Target: the HTH-type transcriptional regulator SarZ from Marvinbryantia, or possibly one domain of it: MYSLQETICFKLMLIRDRVHEYAKPYFREIGITYGNYVTMLFLYENPGITQARLAELNHKDRNVIVQTIDKLEEKNYVKRVRAKHDRRAYTLYLTEQGEEVIRKYWNVVTDAEKNLSADISEEELTVFRSVIEKMCEEKEL

Starting minibinder: LLEELRLLMKHAQTVENLADNESEDAARAYLRAAIRQAPTPDVREYLRHLRRVYLGDDGGDDDD

Backbone model:
């Protein structure tokens, strides 16, 4: 019988926490969190996404996403545009300043991952990425 | 074991949301209460770990 400490889920939480810890001082310099930056990455990859859809992709409560978008809009990293077919809905875009933050700080993400994998071979990482992809696939029961 | 994992994930998500969207003080207050109410030593230790990750050195208010 294995313990909580031995579960894949717990190990993944610890790995995520190490990335947060590494990234925190860098994003603090510009008044956001790593979590805020991750939200911006979703917008970079999904321009024009609605707040509802963004909440689904992030597995977060819609109210939490609204609060995050409010903060990022105040910073002028994100802008809201009313959807053409539903004026109650907002579509989301990065501003030019927001896109600059994405590009400027991407190395913080890649450096955090290099730190995690410093003693791991490229072959092992390739296998690990393949395993993770399989684990992230949606499965029907 | 499954209940512990679900609780840890809920705490981690809540702490992240508070730190992201409210303040570090709000996240610290949440963690103080959660640590006191932790049902197992493993949960308590993970919550102390979260405090270090999101808030840095905490001075040990609820480490007893």
């Amino acid at each position: 019988m294995y313990s909580l400490q031995e579960t894949i889920c717990f190990k993944l939480m610890l790995i995520r926490d190490r990335v947060h810890e590494y990234a925190k001082p860098y994003f603090r310099e510009i008044g956001i969190t790593y979590g805020n930056y991750v939200t911006m990455l979703f917008l970079y990859e999904n321009p024009g996404i609605t707040q509802a859809r963004l909440a689904e992709l992030n597995h977060k409560d819609r109210n939490v996403i609204v609060q995050t978008i409010d903060k990022l809009e105040e910073k002028n990293y994100v802008k809201r545009v009313r959807a053409k077919h539903d004026r109650r809905a907002y579509t989301l875009y990065l501003t030019e300043q927001g896109e600059e933050v994405i590009r400027k700080y991407w190395n913080v993400v890649t450096d955090a991952e290099k730190n995690l994998s410093a003693d791991i071979s490229e072959e092992e990482l390739t296998v690990f990425r393949s395993v993770i992809e399989k684990m992230c696939e949606e499965k029907e029961l | 074991l499954l209940e512990e994992l679900r609780l840890l994930m809920k705490h981690a998500q809540t702490v992240e949301n508070l730190a992201d969207n409210e303040s570090e003080d709000a996240a610290r207050a949440y963690l103080r209460a959660a640590i006191r109410q932790a049902p197992t030593p493993d949960v308590r230790e993970y919550l102390r770990h979260l405090r270090r990750v999101y808030l840095g050195d905490d001075g040990g208010d609820d480490d007893d």

All structures and binding effects here come from computation, and none has been measured.

## Mutant 1

Introduced into the reference (the best design so far, here the starting one), A19I+D20S+L55I produces no net change in predicted binding. The binder's S20 keeps the aspartate's hydrogen bonds to target T33 and K71 but no longer rests on G35. Binder I19 only grazes the target, and I55 adds a backbone hydrogen bond to target K24. Elsewhere, binder Y54 gains a hydrogen bond to target D17, while binder E24 loses its salt bridge to K24. Gains and losses may cancel, and the reference stays.

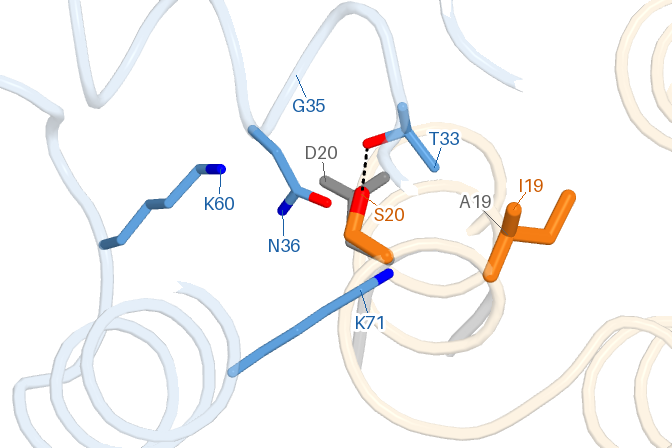
D20S and A19I near target T33, G35, K60 and K71, with old side chains gray, new ones orange and target residues blue. Here and below, any dashes link polar atoms that lie close in one sampled model; the text follows the consensus of the predictions, so the two can differ.

## Mutant 2

If E16D+Y46F were made, binding would probably be compromised. In the reference, binder E16 forms a salt bridge with target R16, and binder Y46 lies against target F10, M13 and L14 while hydrogen bonding to D17. Aspartate shortens the first side chain, and phenylalanine strips the hydroxyl from the second. The mutant has no reliable placement on the target, and either change could be responsible. Both are dropped.

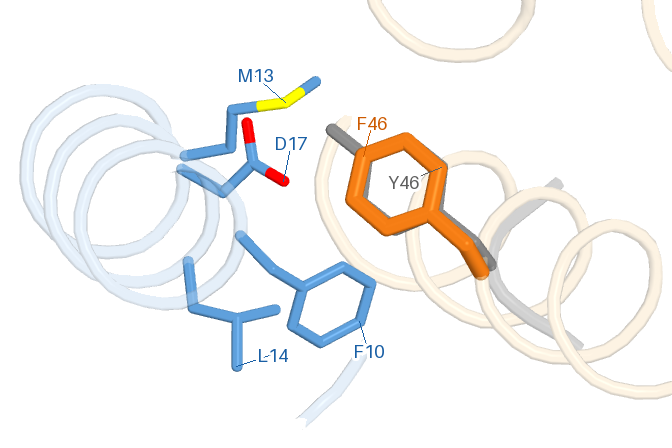
Y46F with target F10, M13, L14 and D17.

## Mutant 3

Consider A19L, which tends to improve predicted binding. Like the alanine, this helix 1 leucine only brushes the target, at T33 and now K71. The clearer changes are next door: binder D20 gains a salt bridge to target K60, and binder N21 gains hydrogen bonds to target Q67 and the backbone of T68. Leucine may help by settling its polar neighbors into position. This mutant becomes the reference.

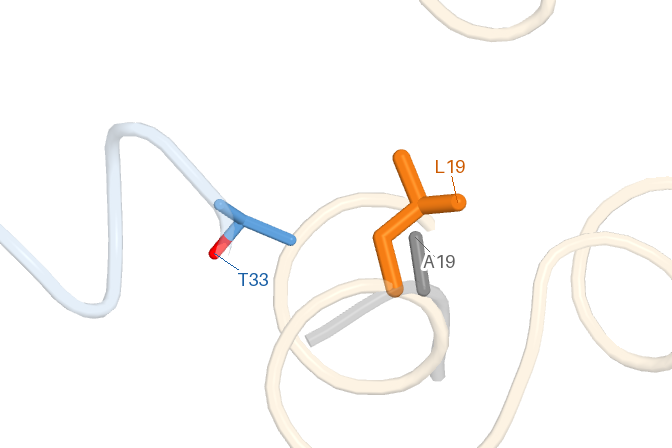
A19L beside target T33.

## Mutant 4

Entry L19P+E24I — predicted effect: strongly unfavorable for binding. No dependable complex emerges. Proline lacks the backbone NH that a helix uses, so it may distort helix 1 just before the binder's D20 and N21. Isoleucine cannot replace the salt bridges from binder E24 to target K24 and R28. Either could account for the loss, and neither is kept.

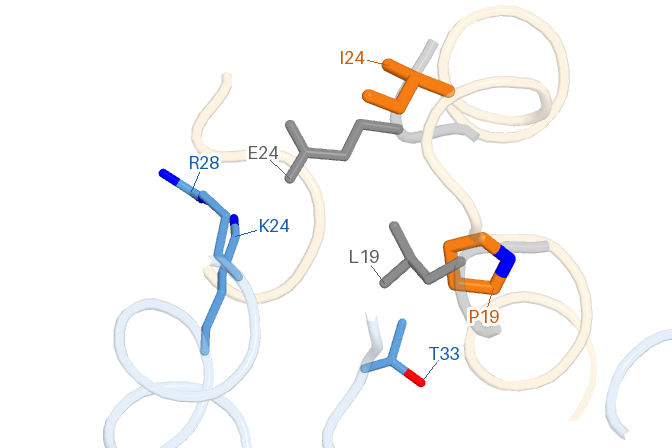
E24I and L19P with target K24, R28 and T33.

## Mutant 5

Introduced into the reference, V53Y produces a loss in predicted binding. Valine and tyrosine at this helix 3 position both sit against target D17 and E21, so the contacts do not explain the result. The large ring may simply be harder to accommodate than compact valine, which is retained.

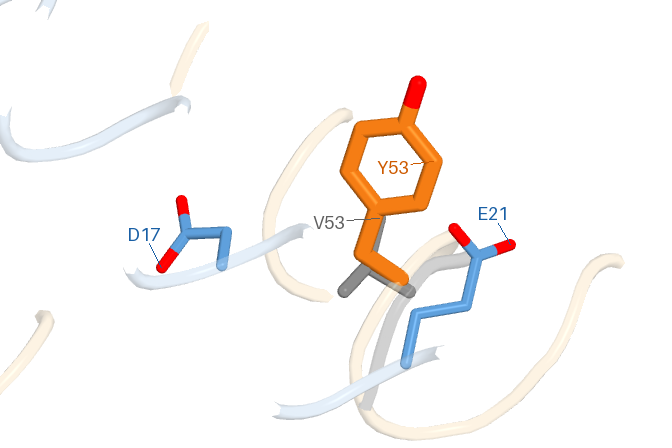
V53Y against target D17 and E21.

## Mutant 6

If E16Q+D42N were made, binding would probably be improved. Binder Q16 gives up the glutamate's salt bridge to target R16 but stays against H20. Binder N42 rests on target L4, which the aspartate only skimmed, while binder L8 loses contact with target M13. Each mutation swaps a carboxylate for an amide of similar size, which may lower the cost of shedding water at the interface. Their contributions cannot be separated, and both enter the reference.

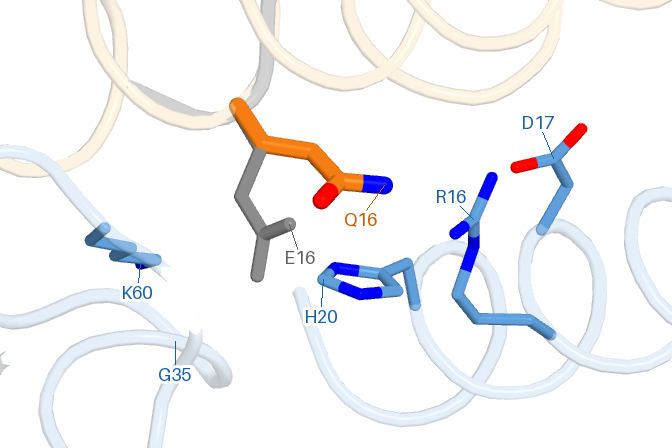
E16Q among target R16, D17, H20, G35 and K60.

## Mutant 7

Consider Q16L+N21Q+Y54H, which tends to worsen predicted binding. Binder L16 lies against target R16 and H20, but the other two positions lose polar contacts. The longer Q21 still touches target V64 and Q67, without the asparagine's hydrogen bonds to V64, Q67 and T68. The shorter H54 no longer reaches target D17. Binder Y46 now leans on D17, and binder E24 loses its salt bridge to target K24. The missing polar bonds plausibly outweigh the added packing, and the reference is unchanged.

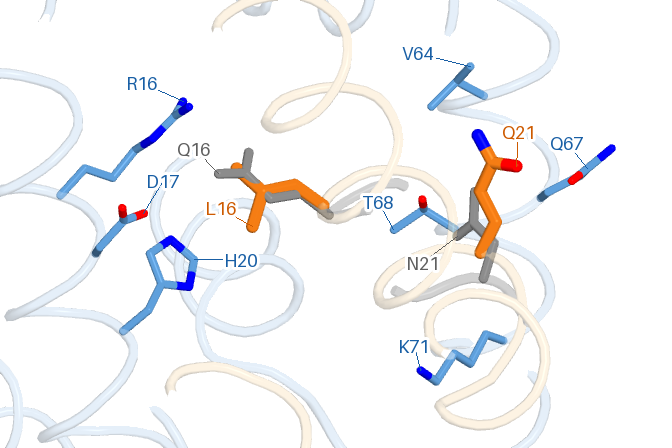
N21Q and Q16L with target R16, H20, V64, Q67 and T68.

## Mutant 8

Entry E4L+E24L — predicted effect: unfavorable for binding. The binder's new L4 makes firmer contact with the target's L4 than glutamate did. On helix 2, however, binder L24 has no lasting contact where E24 paired with target K24 and R28. Binder Y54 also loses its backbone hydrogen bond to K24. Taking the acid away from this basic patch is the likelier cause, though it is not tested alone. Both mutations are discarded.

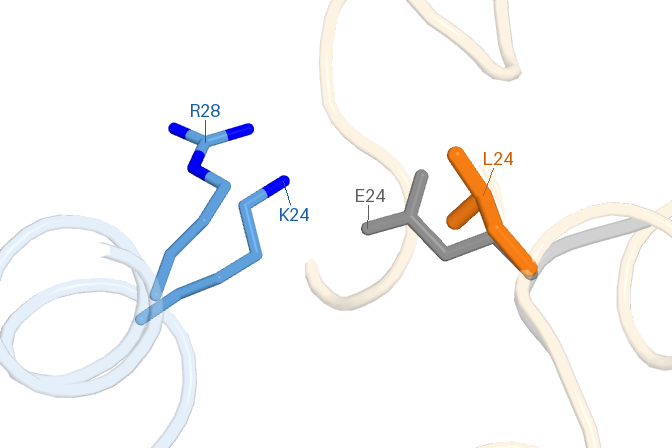
E24L opposite target K24 and R28.

## Mutant 9

Introduced into the reference, D20F+Y54F+L55P produces a large loss in predicted binding. The mutant cannot be placed with confidence. Binder D20 had fitted against target G35, hydrogen bonded to T33 and paired with K60, a polar setting that seems ill suited to phenylalanine. Binder F54 lacks the hydroxyl for bonding to target D17, and P55 may disturb the end of helix 3. The blame cannot be divided, and none is kept.

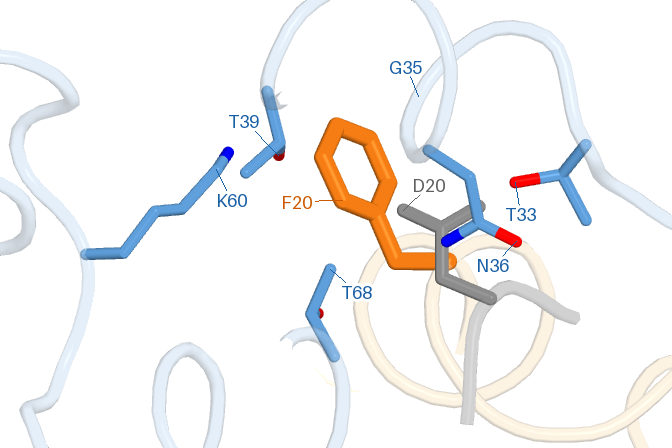
D20F among target T33, G35, N36, K60 and T68.

## Mutant 10

If Q16N+V53K were made, binding would probably be severely compromised. Again the complex is too uncertain to show new contacts. Asparagine may be too short to rest on target H20 as binder Q16 does. Lysine might look like a match for target D17 and E21, but it replaces valine's compact contact with a long, flexible, charged chain. Whichever is responsible, the reference stands.

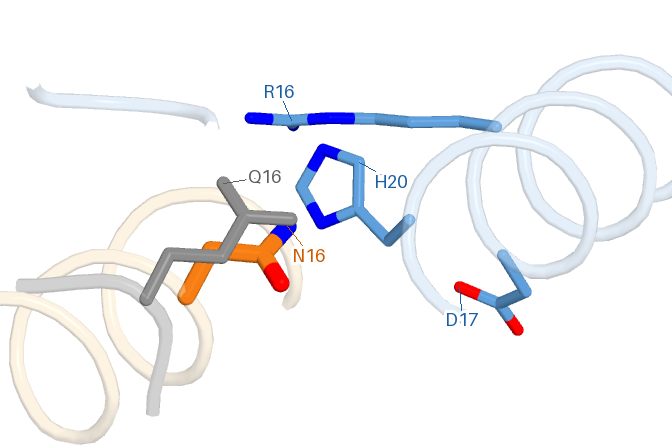
Q16N near target R16, D17 and H20.

## Mutant 11

Consider L1S+H49W, which tends to improve predicted binding. Binder W49 preserves the histidine's contacts with target L14 and D17, including the hydrogen bond to D17, and extends onto R18. The indole offers a broader surface while still carrying an NH donor. At the binder's N-terminus, serine gives up the leucine's contact with target L4. Tryptophan is the more plausible source of the gain, although the two are only tested together. Both are carried forward.

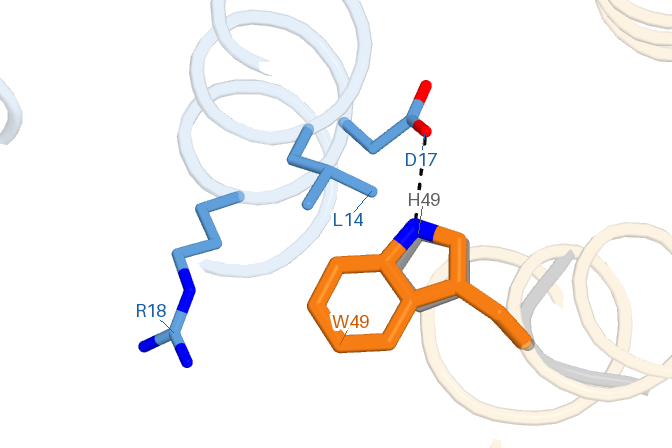
H49W against target L14, D17 and R18.

## Mutant 12

Entry L8A+A12S+D57E — predicted effect: neutral for binding. Binder A8 keeps contact with target F10 but loses L4, and binder L5 now reaches F10 as well. Binder S12 adds a hydrogen bond to target R16, which alanine only grazed. Position 57, in a binder loop, stays clear of the target with either acid. These exchanges seem to balance, and the reference stays.

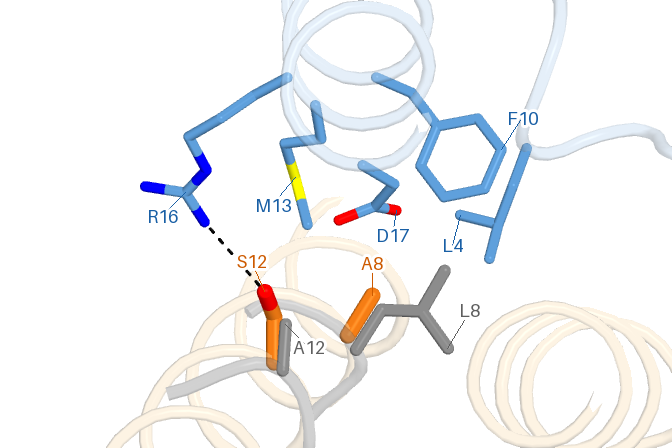
L8A and A12S with target L4, F10, M13, R16 and D17.

## Mutant 13

Introduced into the reference, L55F produces a large loss in predicted binding. This single mutation leaves no reliable bound arrangement, although binder L55 makes only glancing contact with target K24. That contact does not explain so large an effect. Isoleucine was tolerated here in mutant 1, so the aromatic ring may crowd the interface or upset the binder's own packing. Leucine is retained.

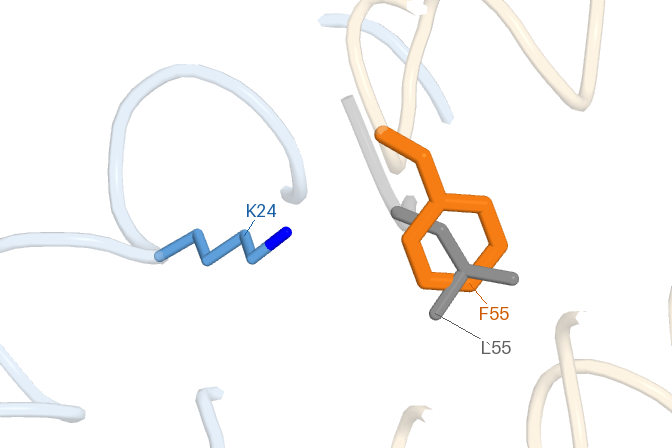
L55F beside target K24.

## Mutant 14

If Y46F+L55Y were made, binding would probably be severely compromised. The binder's placement is again uncertain. Phenylalanine removes the hydroxyl that links binder Y46 to target D17, and tyrosine puts another aromatic ring at binder position 55. Since L55F alone caused a large predicted loss, L55Y could be enough, so this says little about the hydroxyl. Neither is kept.

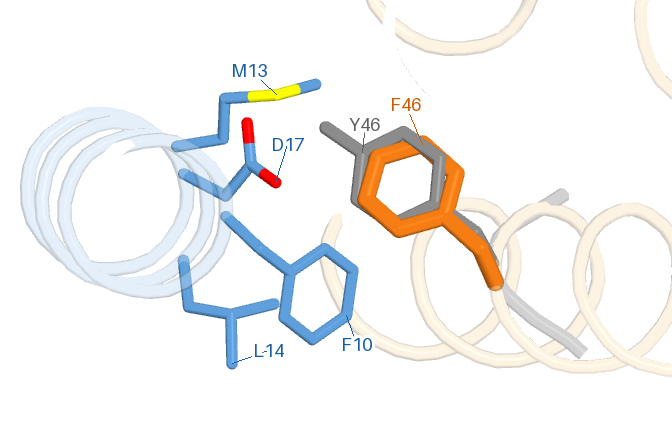
Y46F, with the mutant laid onto the earlier design's pose, near target F10, M13, L14 and D17.

## Mutant 15

Consider E4D+L19F, which tends to worsen predicted binding sharply. Binder position 4 only skims target L4 with either acid. Binder F19 makes more direct contact than leucine, resting on target K24 and T33. Yet the bonds that arrived with A19L disappear: binder D20 to target K60, and binder N21 to target Q67 and the T68 backbone. The ring may win its contacts by displacing these neighbors, though E4D cannot be excluded. Both are dropped.

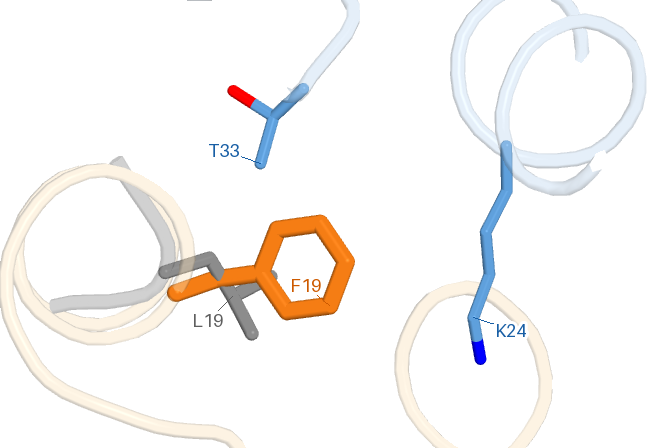
L19F against target K24 and T33.

## Mutant 16

Entry D20N+N42I+Y54W — predicted effect: strongly unfavorable for binding. No trustworthy complex is obtained. Binder N20 lacks the charge for the salt bridge to target K60, and I42 replaces the amide beside target L4 with a branched hydrocarbon. Binder W54 changes both the shape and the donor position of the ring that meets target D17 and H20. Any of these could contribute, and the reference is unchanged.

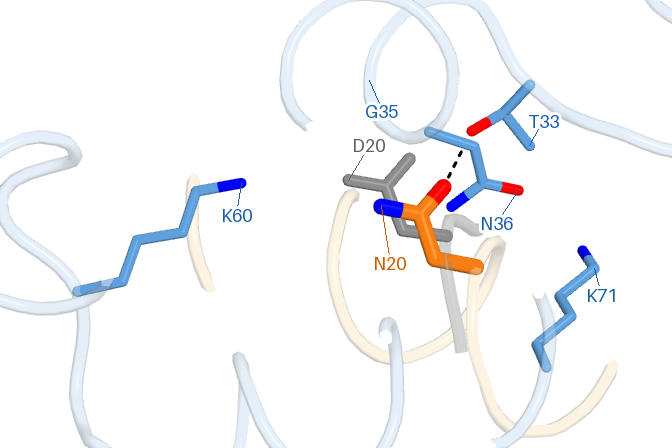
D20N among target T33, G35, N36, K60 and K71.

## Mutant 17

Introduced into the reference, L8A produces no net change in predicted binding. The binder's leucine lay against target L4 and F10, whereas alanine only brushes F10 and M13. As in mutant 12, binder L5 picks up contact with F10, which may compensate. A large side chain appears dispensable at position 8, but with no gain the reference stays.

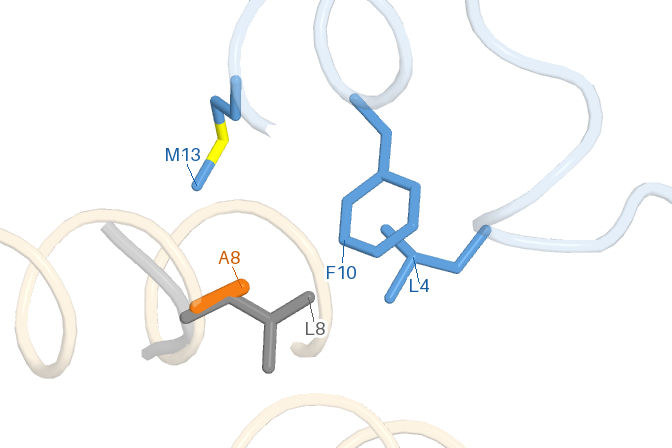
L8A with target L4, F10 and M13.

## Mutant 18

If R6E+L8A+A12S were made, binding would probably be improved. Binder A8 again sits lightly by target F10 and M13, with binder L5 reaching F10. Binder S12 only grazes target M13 and D17 this time, and position 6 makes no lasting contact before or after. The contacts do not explain the gain. The neutral mutants 12 and 17 hint at an indirect role for R6E, perhaps through charge or helix stability, but it is never tested alone. All three enter the reference.

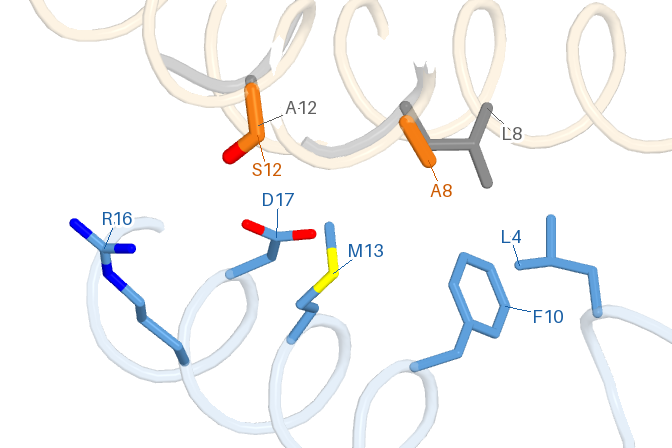
L8A and A12S near target L4, F10, M13, R16 and D17.

## Mutant 19

Consider N17E+Y46I, which tends to worsen predicted binding greatly. The mutant has no dependable position on the target. Glutamate brings a charge to where binder N17 rests on the hydrophobic target V64. Isoleucine removes both the ring that covers target F10, M13 and L14 and the hydroxyl that bonds to D17. Either could be costly, and neither is kept.

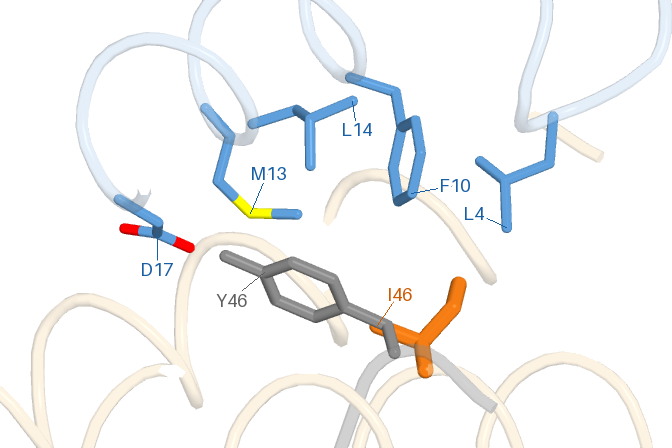
Y46I with target L4, F10, M13, L14 and D17.

## The resulting design

The best design overall is mutant 18, which carries L1S+R6E+L8A+A12S+E16Q+A19L+D42N+H49W. It is predicted to bind far better than the starting design, with a confidently modelled interface.

Final sequence: SLEELELAMKHSQTVQNLLDNESEDAARAYLRAAIRQAPTPNVREYLRWLRRVYLGDDGGDDDD

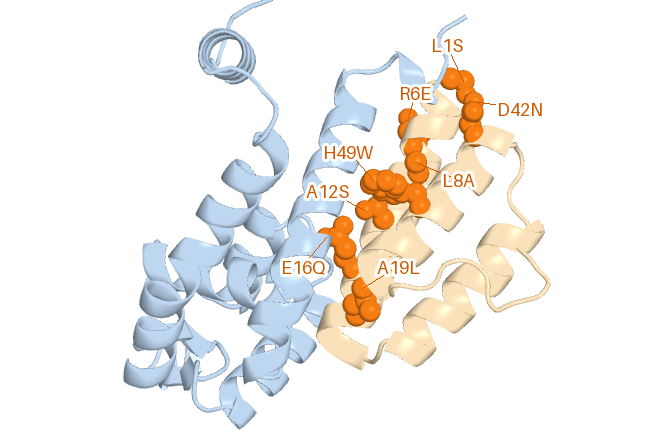
The whole final complex, with the target pale blue, the binder pale orange and side chains that differ from the start as orange spheres.

## What this target wants

The predictions favor hydrophobic cover for target L4, C9, F10, M13 and L14, supplied by binder L5, M9 and Y46, with neutral N42 alongside. Around target D17, they favor aromatic side chains that also donate hydrogen bonds: binder Y46, W49 and Y54. Compact V53 sits beside them, and binder Q16 hydrogen bonds to target R16 in the final model.

On the polar side, they favor acids at binder position 20, facing target T33 and K60, and position 24, facing target K24 and R28. Binder N21 supplies a short amide for target Q67 and T68, with N17 resting on V64. Leucine at binder position 19 appears to support this network while making little contact itself.

The predictions most clearly argue against tyrosine at binder position 53 and phenylalanine at 55, each tested alone. Combined mutations also caution against an aromatic ring at 19, proline in the helices, hydrophobic replacements for D20 or E24, shorter side chains at 16, and giving up Y46 or Y54. Added bulk is favored mainly where the surrounding hydrogen bonds and salt bridges survive it.